The target is the basal-body rod modification protein FlgD from Planctomycetota; the sequence used may be a single domain of it.

Target sequence: MSTTTSSATSASSLQMDYMTLLVAQLQNQNPLEPMDNDQMAMQLAQYSQLQQLEGMNNSFSSVLDATQKSYASSLIGKTVSYYATQADGSSGAAEGVVKEVGTNSDGKVILNVNDIALSLDDIVTIK

Starting binder, a 64-residue minibinder: SLLQALRILLKANEDALAKLKALIEAMKSGEKSSEEIKEMMEEVKEAEQVLAEELEKVMKEMNQ

The two are predicted to dock like this:
Amino acid sequence: MSTTTSSATSASSLQMDYMTLLVAQLQNQNPLEPMDNDQMAMQLAQYSQLQQLEGMNNSFSSVLDATQKSYASSLIGKTVSYYATQADGSSGAAEGVVKEVGTNSDGKVILNVNDIALSLDDIVTIK
Amino acid sequence: SLLQALRILLKANEDALAKLKALIEAMKSGEKSSEEIKEMMEEVKEAEQVLAEELEKVMKEMNQ
């Protein structure tokens, strides 16, 4: 007796599960049951769309990542403004030169400005 | 901006993926309701249309 372990929620894992479901339904198909042949054809098309959406997701994520890194790198040496907590606890505008760019452990782009790690979303103006 | 358009595009793609995965899970779990499956298929189609619209916006941003 063999034990089947479920795969992680990747497109490849869902693709294998989907194909297994379709094969089982085709093998047990009854003309009077809840899915007809047109529904089965739509399910096969959904498999192709799942592959496409996973590929697009990877491509868009890669493009976004590359674009963020390129933009952040272009800021090195430029003066940016951002809001910072002042010594009296109030929020106020601060400026600094972008010294270097890196990524945090989550892969997000970080800018070193005044020895503070800023995200791209923290920048108000660029000079 | 291009960065914001890309972030929105990625979220639209993730939403379409989530809806398609939910449809597949419903089909695996159920011997049920062709009507419910049809409704979920329409939700996937709508999400994919939003995705196409957001992709078009990104392409416009890239061509400026």
């Amino acid at each position: 007796m063999s034990t089947t372990t479920s795969s992680a929620t990747s497109a490849s894992s869902l693709q294998m599960d989907y194909m297994t479901l379709l094969v089982a339904q085709l093998q047990n198909q009854n003309p009077l049951e809840p899915m007809d042949n047109d529904q089965m054809a739509m399910q096969l098309a959904q498999y192709s769309q799942l592959q496409q959406l996973e590929g697009m997701n990877n491509s868009f994520s890669s493009v976004l990542d590359a674009t963020q890194k390129s933009y952040a790198s272009s800021l090195i040496g430029k003066t940016v403004s951002y809001y910072a907590t002042q010594a009296d606890g109030s929020s106020g505008a601060a400026e600094g030169v972008v010294k270097e760019v890196g990524t945090n452990s989550d892969g997000k782009v970080i800018l070193n400005v005044n020895d503070i790690a800023l995200s791209l979303d923290d920048i108000v103006t660029i000079k | 901006s291009l960065l914001q358009a890309l972030r929105i595009l990625l979220k639209a793609n993730e939403d379409a993926l989530a809806k398609l995965k939910a449809l597949i899970e419903a089909m695996k779990s159920g011997e049920k309701s062709s009507e419910e499956i049809k409704e979920m298929m329409e939700e996937v189609k709508e999400a994919e249309q939003v995705l196409a619209e957001e992709l078009e916006k990104v392409m416009k941003e890239m061509n400026q």

Every structure here is predicted, and every change in binding comes from a computational model judging those predicted interfaces; nothing is measured.

## Round 1: E14Q and L17I

Both edits fall in the binder's first helix. In the starting design, E14 makes only slight contact with the target's N57, while L17 is well buried against L53, E54 and N57. E14Q replaces an acid with a neutral amide; L17I keeps the same number of carbons but moves the branch closer to the backbone.

Predicted binding verdict, E14Q and L17I in the binder: improved. The pair is carried forward.

Q14 still only grazes N57, and I17 meets the same three target residues as L17 did. The whole pose shifts, and M41 in helix 2 gains a contact with the target's V23. One plausible factor is charge: Q14 no longer places a negative group in the neighborhood of the target's acidic E54. The two edits are not separated, so neither can claim the gain.

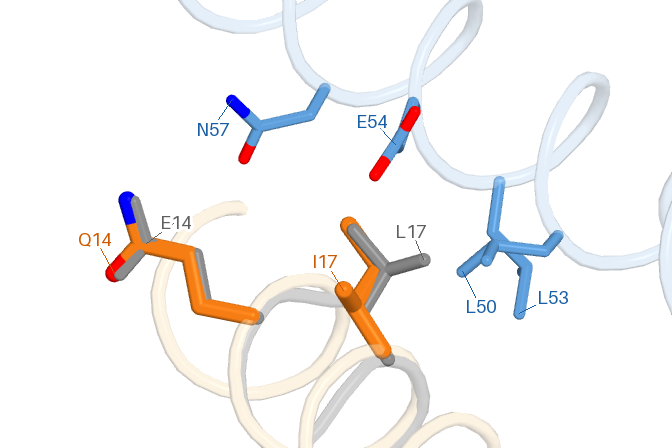
E14Q and L17I beside target residues L50, L53, E54 and N57, with the old side chains in gray, the new ones in orange and the target in blue. Dashes in these pictures mark polar contacts in a single prediction; the text goes by what most predictions agree on, which may be fewer bonds.

## Round 2: I17M and M27Q

Position 17 changes again, and M27, further along helix 1, changes with it. In the running best, I17 rests against the target's L53, E54 and N57, and M27 lies against M42 and Q46. I17M brings in a longer, unbranched side chain; M27Q swaps a nonpolar chain for a polar one of similar length.

Carrying I17M and M27Q, the binder is predicted to attach to the target more firmly. Both edits stay in the running best.

M17 keeps all three contacts. Q27 touches M42, Q43 and Q46 only lightly, and M41 gives up its contact with V23 as the pose shifts once more. The likely benefit at position 27 is a polar side chain facing a partly polar patch with two glutamines, though the contacts alone do not account for the gain, and the edits are tested only together.

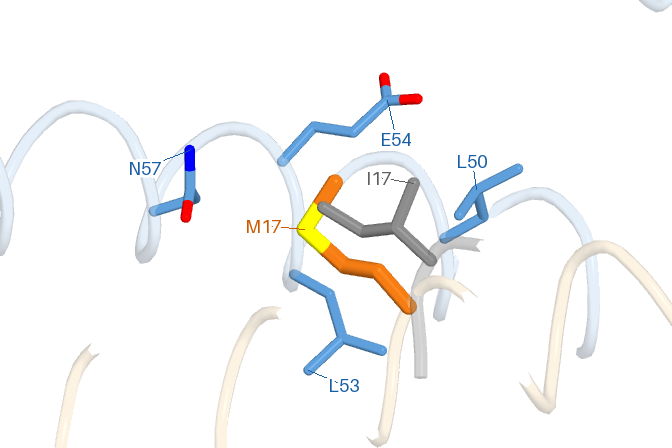
I17M beside target residues L50, L53, E54 and N57.

## Round 3: R7Y and L9I

R7 sits near the start of helix 1, where it lies against the target's L64 and forms a salt bridge with D121. L9, two residues on, presses against F60. R7Y trades the positive charge for an aromatic ring, and L9I is a change of shape alone.

R7Y with L9I is a predicted loss for binding, and a large one. The running best stays as it was.

Y7 keeps no lasting contact with the target, whereas I9 still reaches F60. The probable reason is charge: tyrosine is neutral and cannot replace arginine's salt bridge with D121. L9I may also contribute, since it is not tested alone here.

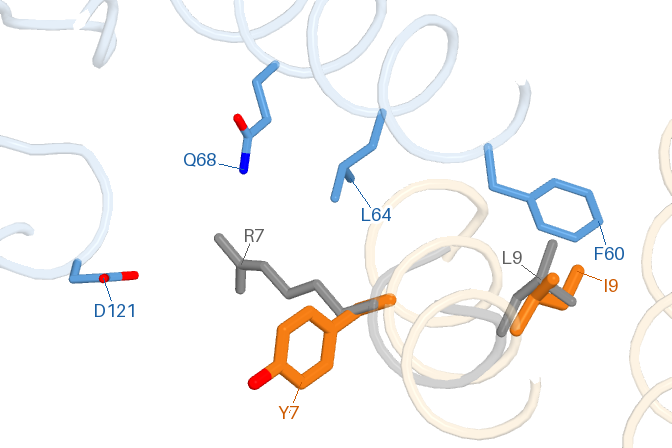
R7Y and L9I beside target residues F60, L64, Q68 and D121.

## Round 4: R7W and Q27L

R7 is edited again, this time to the large aromatic tryptophan, and again its contact with L64 and its salt bridge with D121 are at stake. Alongside it, Q27L returns a nonpolar side chain to the position that lightly touches M42, Q43 and Q46.

The variant with R7W and Q27L is predicted to bind the target far worse. It is set aside.

The model does not settle on a trustworthy placement for this variant, so its new contacts cannot be read. Losing the positive charge opposite D121 is again a reasonable suspect, but the share owed to Q27L is unknown.

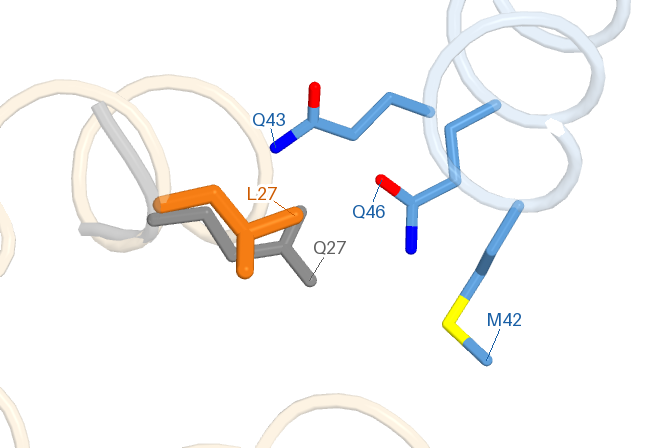
Q27L, laid onto the earlier design's pose, beside target residues M42, Q43 and Q46.

## Round 5: L9I and I24M

L9I returns, now without any change at R7. Its partner is I24M, further down helix 1, where I24 nestles against the target's Q46 and L50. L9 contacts F60, as before.

In the model, the binder bearing L9I and I24M underperforms the running best by a wide margin. Neither edit is kept.

I9 still meets F60, and M24 holds Q46 and L50 while adding Y47. The edited positions therefore lose nothing visible. The losses lie elsewhere: L2 lets go of T67, and N13 lets go of F60. These may be part of the cost, but the contacts do not fully explain so large a drop.

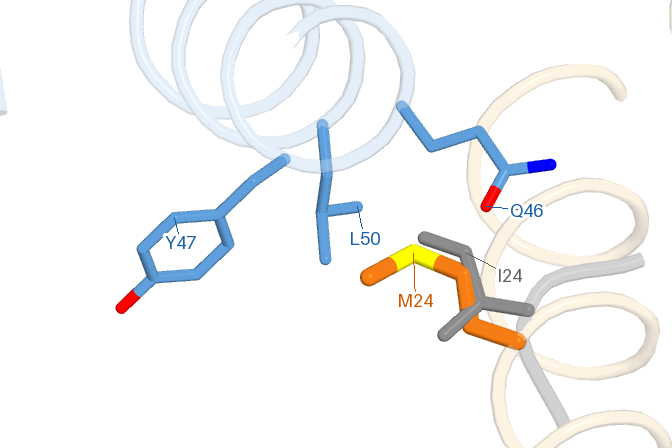
I24M beside target residues Q46, Y47 and L50.

## Round 6: L9R and L20T

Two helix 1 leucines become polar. L9 covers F60, and L20 lies against Q46, Q49 and L50. L9R introduces a long, positively charged chain; L20T introduces a short one with a hydroxyl group.

Per the model, binding after L9R and L20T, relative to the running best, moves downward. The running best is unchanged.

R9 still touches F60, but T20 keeps only L50 and loses both glutamines. Nearby, L6 gains F60, while N13 loses it and L51 in helix 2 loses M56. The simplest inference is that threonine is too small to cover what leucine covered at position 20, though L9R may share the blame.

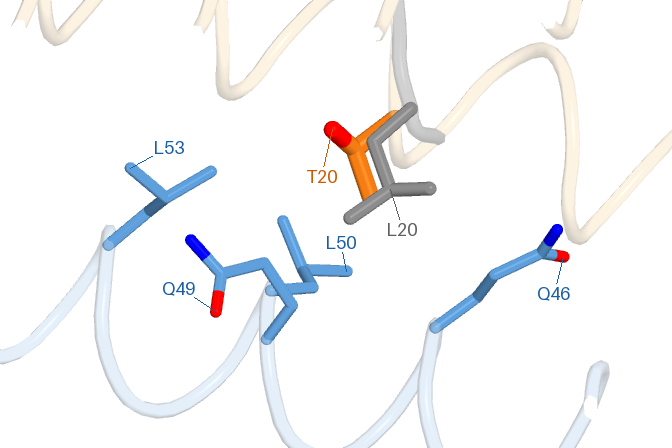
L20T beside target residues Q46, Q49, L50 and L53.

## Round 7: R7M and K21D

R7M removes the positive charge opposite D121 but keeps a long, flexible chain that could still lie against L64. K21D reverses the charge at a helix 1 position where the lysine rests on the target's L50.

Predicted binding verdict, R7M and K21D in the binder: much worsened. The variant is not carried forward.

The predicted pose is too uncertain to show what either new side chain does. Charge offers a consistent reading: methionine cannot form the salt bridge with D121, and an aspartate at position 21 puts a negative group in the region of E54. How the loss divides between them is unresolved.

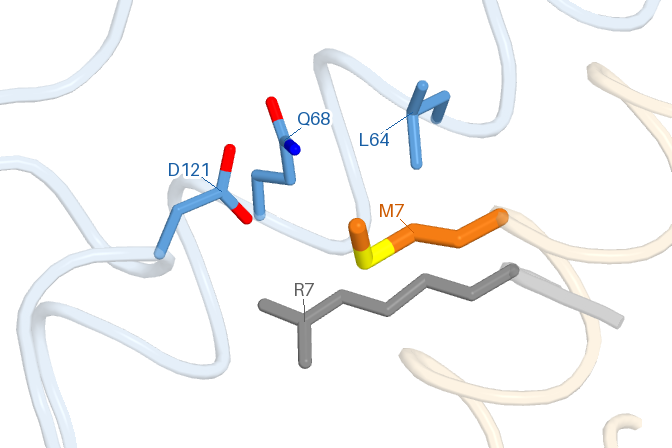
R7M beside target residues L64, Q68 and D121.

## Round 8: M17L and L20Y

M17L restores the side chain the starting design had at this position, where M17 now lies against L53, E54 and N57. L20Y puts a bulky aromatic ring where L20 contacts Q46, Q49 and L50.

Carrying M17L and L20Y, the binder is predicted to attach to the target less firmly. The running best remains in place.

L17 meets the same three residues as M17. Y20 keeps Q46 and Q49 but exchanges L50 for L53. Tyrosine is larger than leucine and carries a polar hydroxyl, so it may fit this mostly nonpolar spot less well; still, M17L changes at the same time and cannot be cleared.

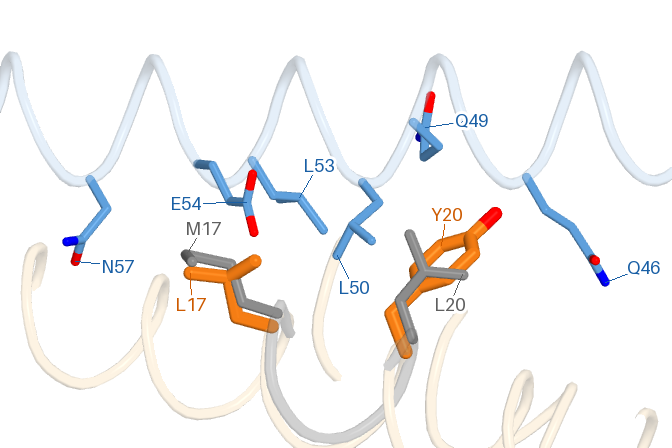
M17L and L20Y beside target residues Q46, Q49, L50, L53, E54 and N57.

## Round 9: L2I and K28L

These edits lie toward opposite ends of helix 1. L2 touches the target's T67, and K28 lies along L21. L2I is a subtle change of shape, while K28L removes a positive charge.

L2I with K28L is predicted to be binding-neutral. With no gain to justify a change, the running best stands.

I2 now meets T67 only faintly, and L28 leaves L21 for a slight contact with L14. Both positions sit at the edges of the contact surface, which may be why weakening them costs so little. Opposing effects that cancel out are also possible.

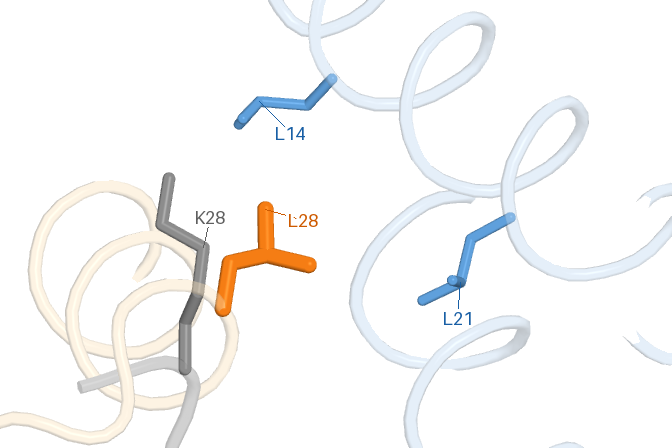
K28L beside target residues L14 and L21.

## Round 10: N13Y and Q27T

N13, in the middle of helix 1, uses its side chain to hydrogen-bond to the backbone of the target's L53 and also lies against N57 and F60. N13Y replaces that compact amide with a large ring. Q27T shortens the side chain that lightly touches M42, Q43 and Q46.

The variant with N13Y and Q27T is predicted to bind the target far worse. The running best is retained.

No reliable pose emerges, so the new contacts stay unknown. Size is the likeliest problem: tyrosine is much bulkier than asparagine at a position already in close contact with the target. Q27T could add to the loss.

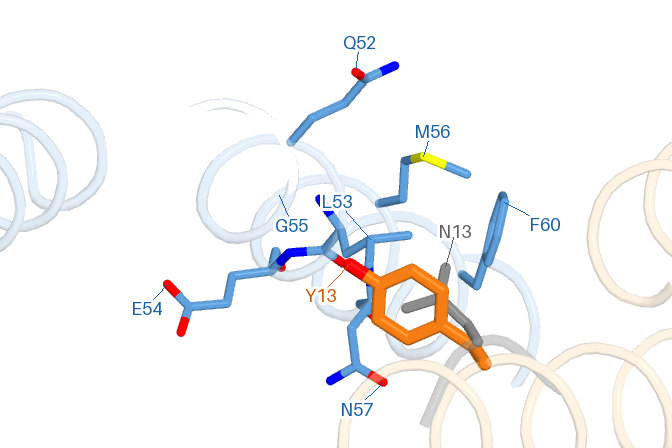
N13Y, laid onto the earlier design's pose, beside target residues Q52, L53, E54, G55, M56, N57 and F60.

## Round 11: L3I and K45Y

L3, near the start of helix 1, touches the target's T67, Q68 and Y71. K45 is in helix 2 and has no lasting contact with the target. L3I moves a branch point; K45Y replaces a charged chain with an aromatic one.

In the model, the binder bearing L3I and K45Y outperforms the running best. Both edits are carried forward.

I3 keeps Q68 and Y71 but gives up T67, and Y45 remains clear of the target. The interface contacts therefore do not explain the gain. K45Y could act within the binder itself, but that is only a possibility, and the pair is not separated.

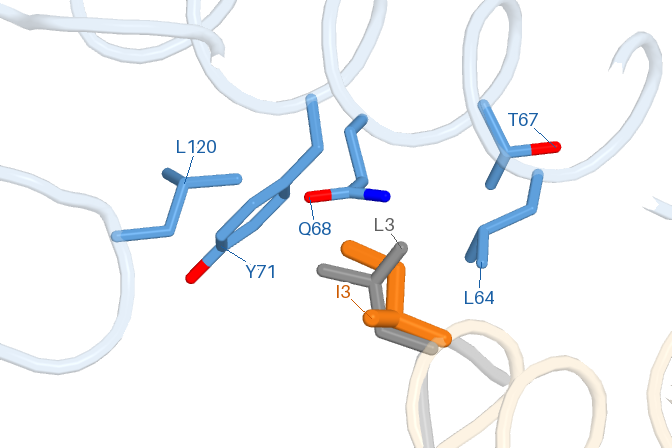
L3I beside target residues L64, T67, Q68, Y71 and L120.

## Round 12: M17I and L55F

M17I brings back the isoleucine from earlier, at the position facing L53, E54 and N57. L55F enlarges a helix 2 side chain that rests on the target's F60, placing one aromatic ring near another.

Per the model, binding after M17I and L55F, relative to the running best, moves neither up nor down. The running best keeps M17 and L55.

I17 holds the same three contacts as M17, and F55 still meets F60. K21 also gains a salt bridge with E54, without any predicted net benefit. The likely reading is that one nonpolar side chain replaces another at both positions, leaving the character of the surface intact.

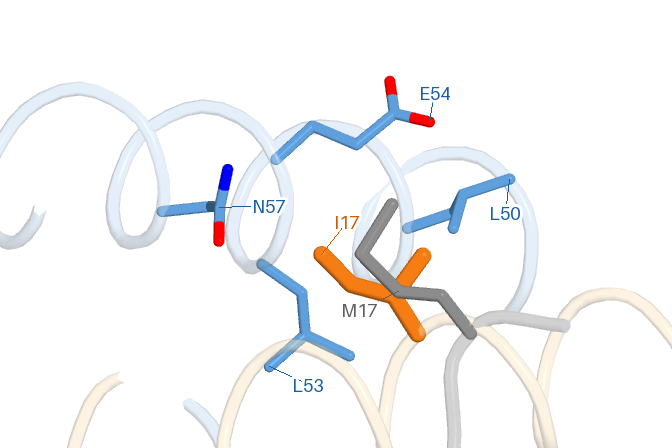
M17I beside target residues L50, L53, E54 and N57.

## Round 13: R7N and M17D

R7N puts a short, neutral amide where R7 contacts L64 and pairs with D121. M17D puts a negative charge where M17 lies against L53, E54 and N57.

Predicted binding verdict, R7N and M17D in the binder: much worsened. Neither edit is adopted.

The model gives no dependable pose. Both changes look unfavorable on charge: asparagine cannot form the salt bridge with D121, and an aspartate at position 17 would sit near the like-charged E54 and beside the nonpolar L53. Their separate costs are unknown.

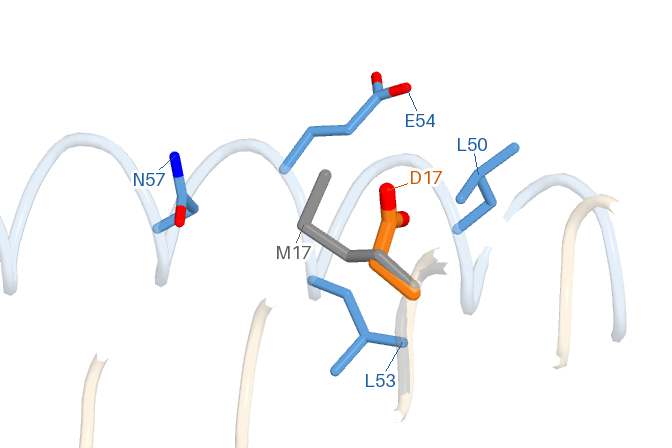
M17D, laid onto the earlier design's pose, beside target residues L50, L53, E54 and N57.

## Round 14: K21F and L51V

K21 in helix 1 lies along the target's L50, and L51 in helix 2 covers M56. K21F exchanges a charged chain for an aromatic ring, and L51V trims a nonpolar side chain.

Carrying K21F and L51V, the binder is predicted to attach to the target far less firmly. The running best is unaltered.

F21 has only a faint contact with L50, V51 has only a faint one with M56, and N13 loses N57. Valine is smaller than leucine, which probably explains the weaker cover over M56. The contribution of K21F cannot be separated from it.

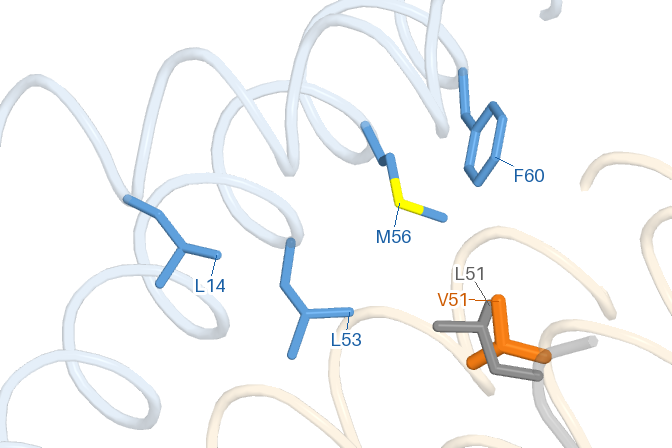
L51V beside target residues L14, L53, M56 and F60.

## Round 15: L6I and Q14L

L6 sits against the target's V63, L64 and T67 near the start of helix 1. Q14, introduced in the first round, now hydrogen-bonds to N57. L6I is a change of shape, while Q14L removes the amide.

L6I with Q14L is a predicted loss for binding. The running best keeps L6 and Q14.

I6 retains L64 and T67 but not V63, and L14 merely brushes N57. L10 gains L64, while L51 loses M56. The clearest inference is that leucine's nonpolar side chain cannot replace the hydrogen bond to N57, although L6I may matter too.

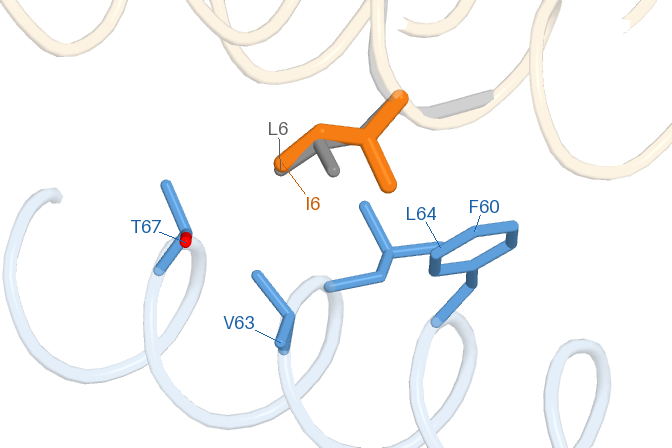
L6I beside target residues F60, V63, L64 and T67.

## Round 16: Y45F and L51G

Both edits are in helix 2. Y45 has no lasting contact with the target, and Y45F removes only its hydroxyl. L51 covers M56, and L51G strips that side chain away.

The variant with Y45F and L51G is predicted to bind the target far worse. It does not replace the running best.

The predicted pose is too uncertain to read. Glycine has no side chain with which to cover M56, and it also tends to loosen helices, so L51G is the likelier source of the loss; the pairing leaves this unproven.

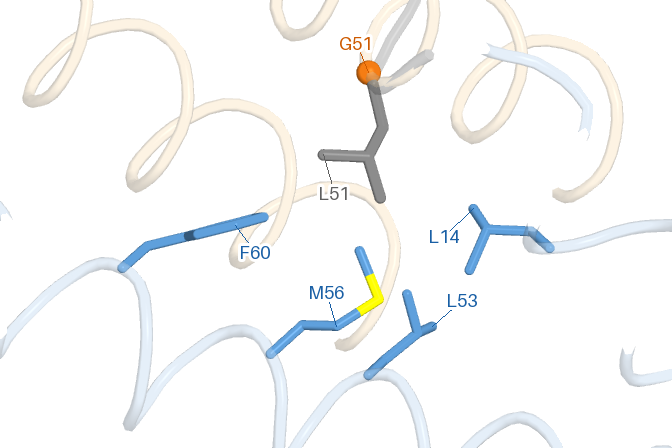
L51G, laid onto the earlier design's pose, beside target residues L14, L53, M56 and F60.

## The final design

The overall best is the design from round 11. It differs from the start by L3I, E14Q, L17M, M27Q and K45Y, and is predicted to bind far better than the starting binder.

Final binder sequence: SLIQALRILLKANQDAMAKLKALIEAQKSGEKSSEEIKEMMEEVYEAEQVLAEELEKVMKEMNQ

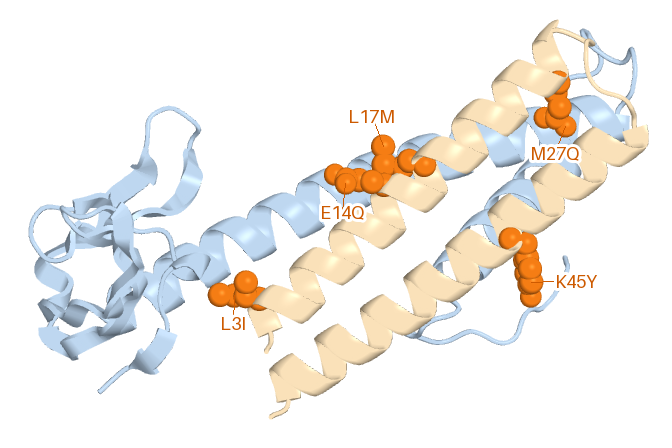
The whole predicted complex, with the target in pale blue, the binder in pale orange and the side chains that differ from the start as orange spheres.

## What this target wants from a binder

The predictions favor a first helix that does most of the work, with a nonpolar face and a few well-placed polar groups. L6, L9, L10, A16, M17, L20 and I24 cover a largely nonpolar strip of the target running from L50 to L64. At position 17, leucine, isoleucine and methionine all make the same contacts, so a medium-sized nonpolar chain seems to be what counts; aspartate appears only in a variant that does far worse. At position 20, leucine is favored over threonine and tyrosine, though each was tested with a partner.

Position 7 favors arginine, which pairs with D121. Tyrosine, tryptophan, methionine and asparagine all appear in variants with large predicted losses, a consistent pattern even though none was tried alone. N13 and Q14 suit the polar features around L53 and N57, and a bulky ring at 13 or a nonpolar chain at 14 is best avoided. Q27 hydrogen-bonds to Q46 in the final design, and variants with leucine or threonine there do far worse, again alongside other edits. K21 is best left as lysine on present evidence.

Helix 2 plays a supporting part. L51 should stay a full-sized nonpolar residue over M56, since the variants that shrink it lose heavily. L55 can probably become phenylalanine without harm. The outer positions 2 and 28 appear more tolerant. Above all, the predictions advise against losing the positive charge facing D121, adding negative charge near E54, or thinning the nonpolar cover.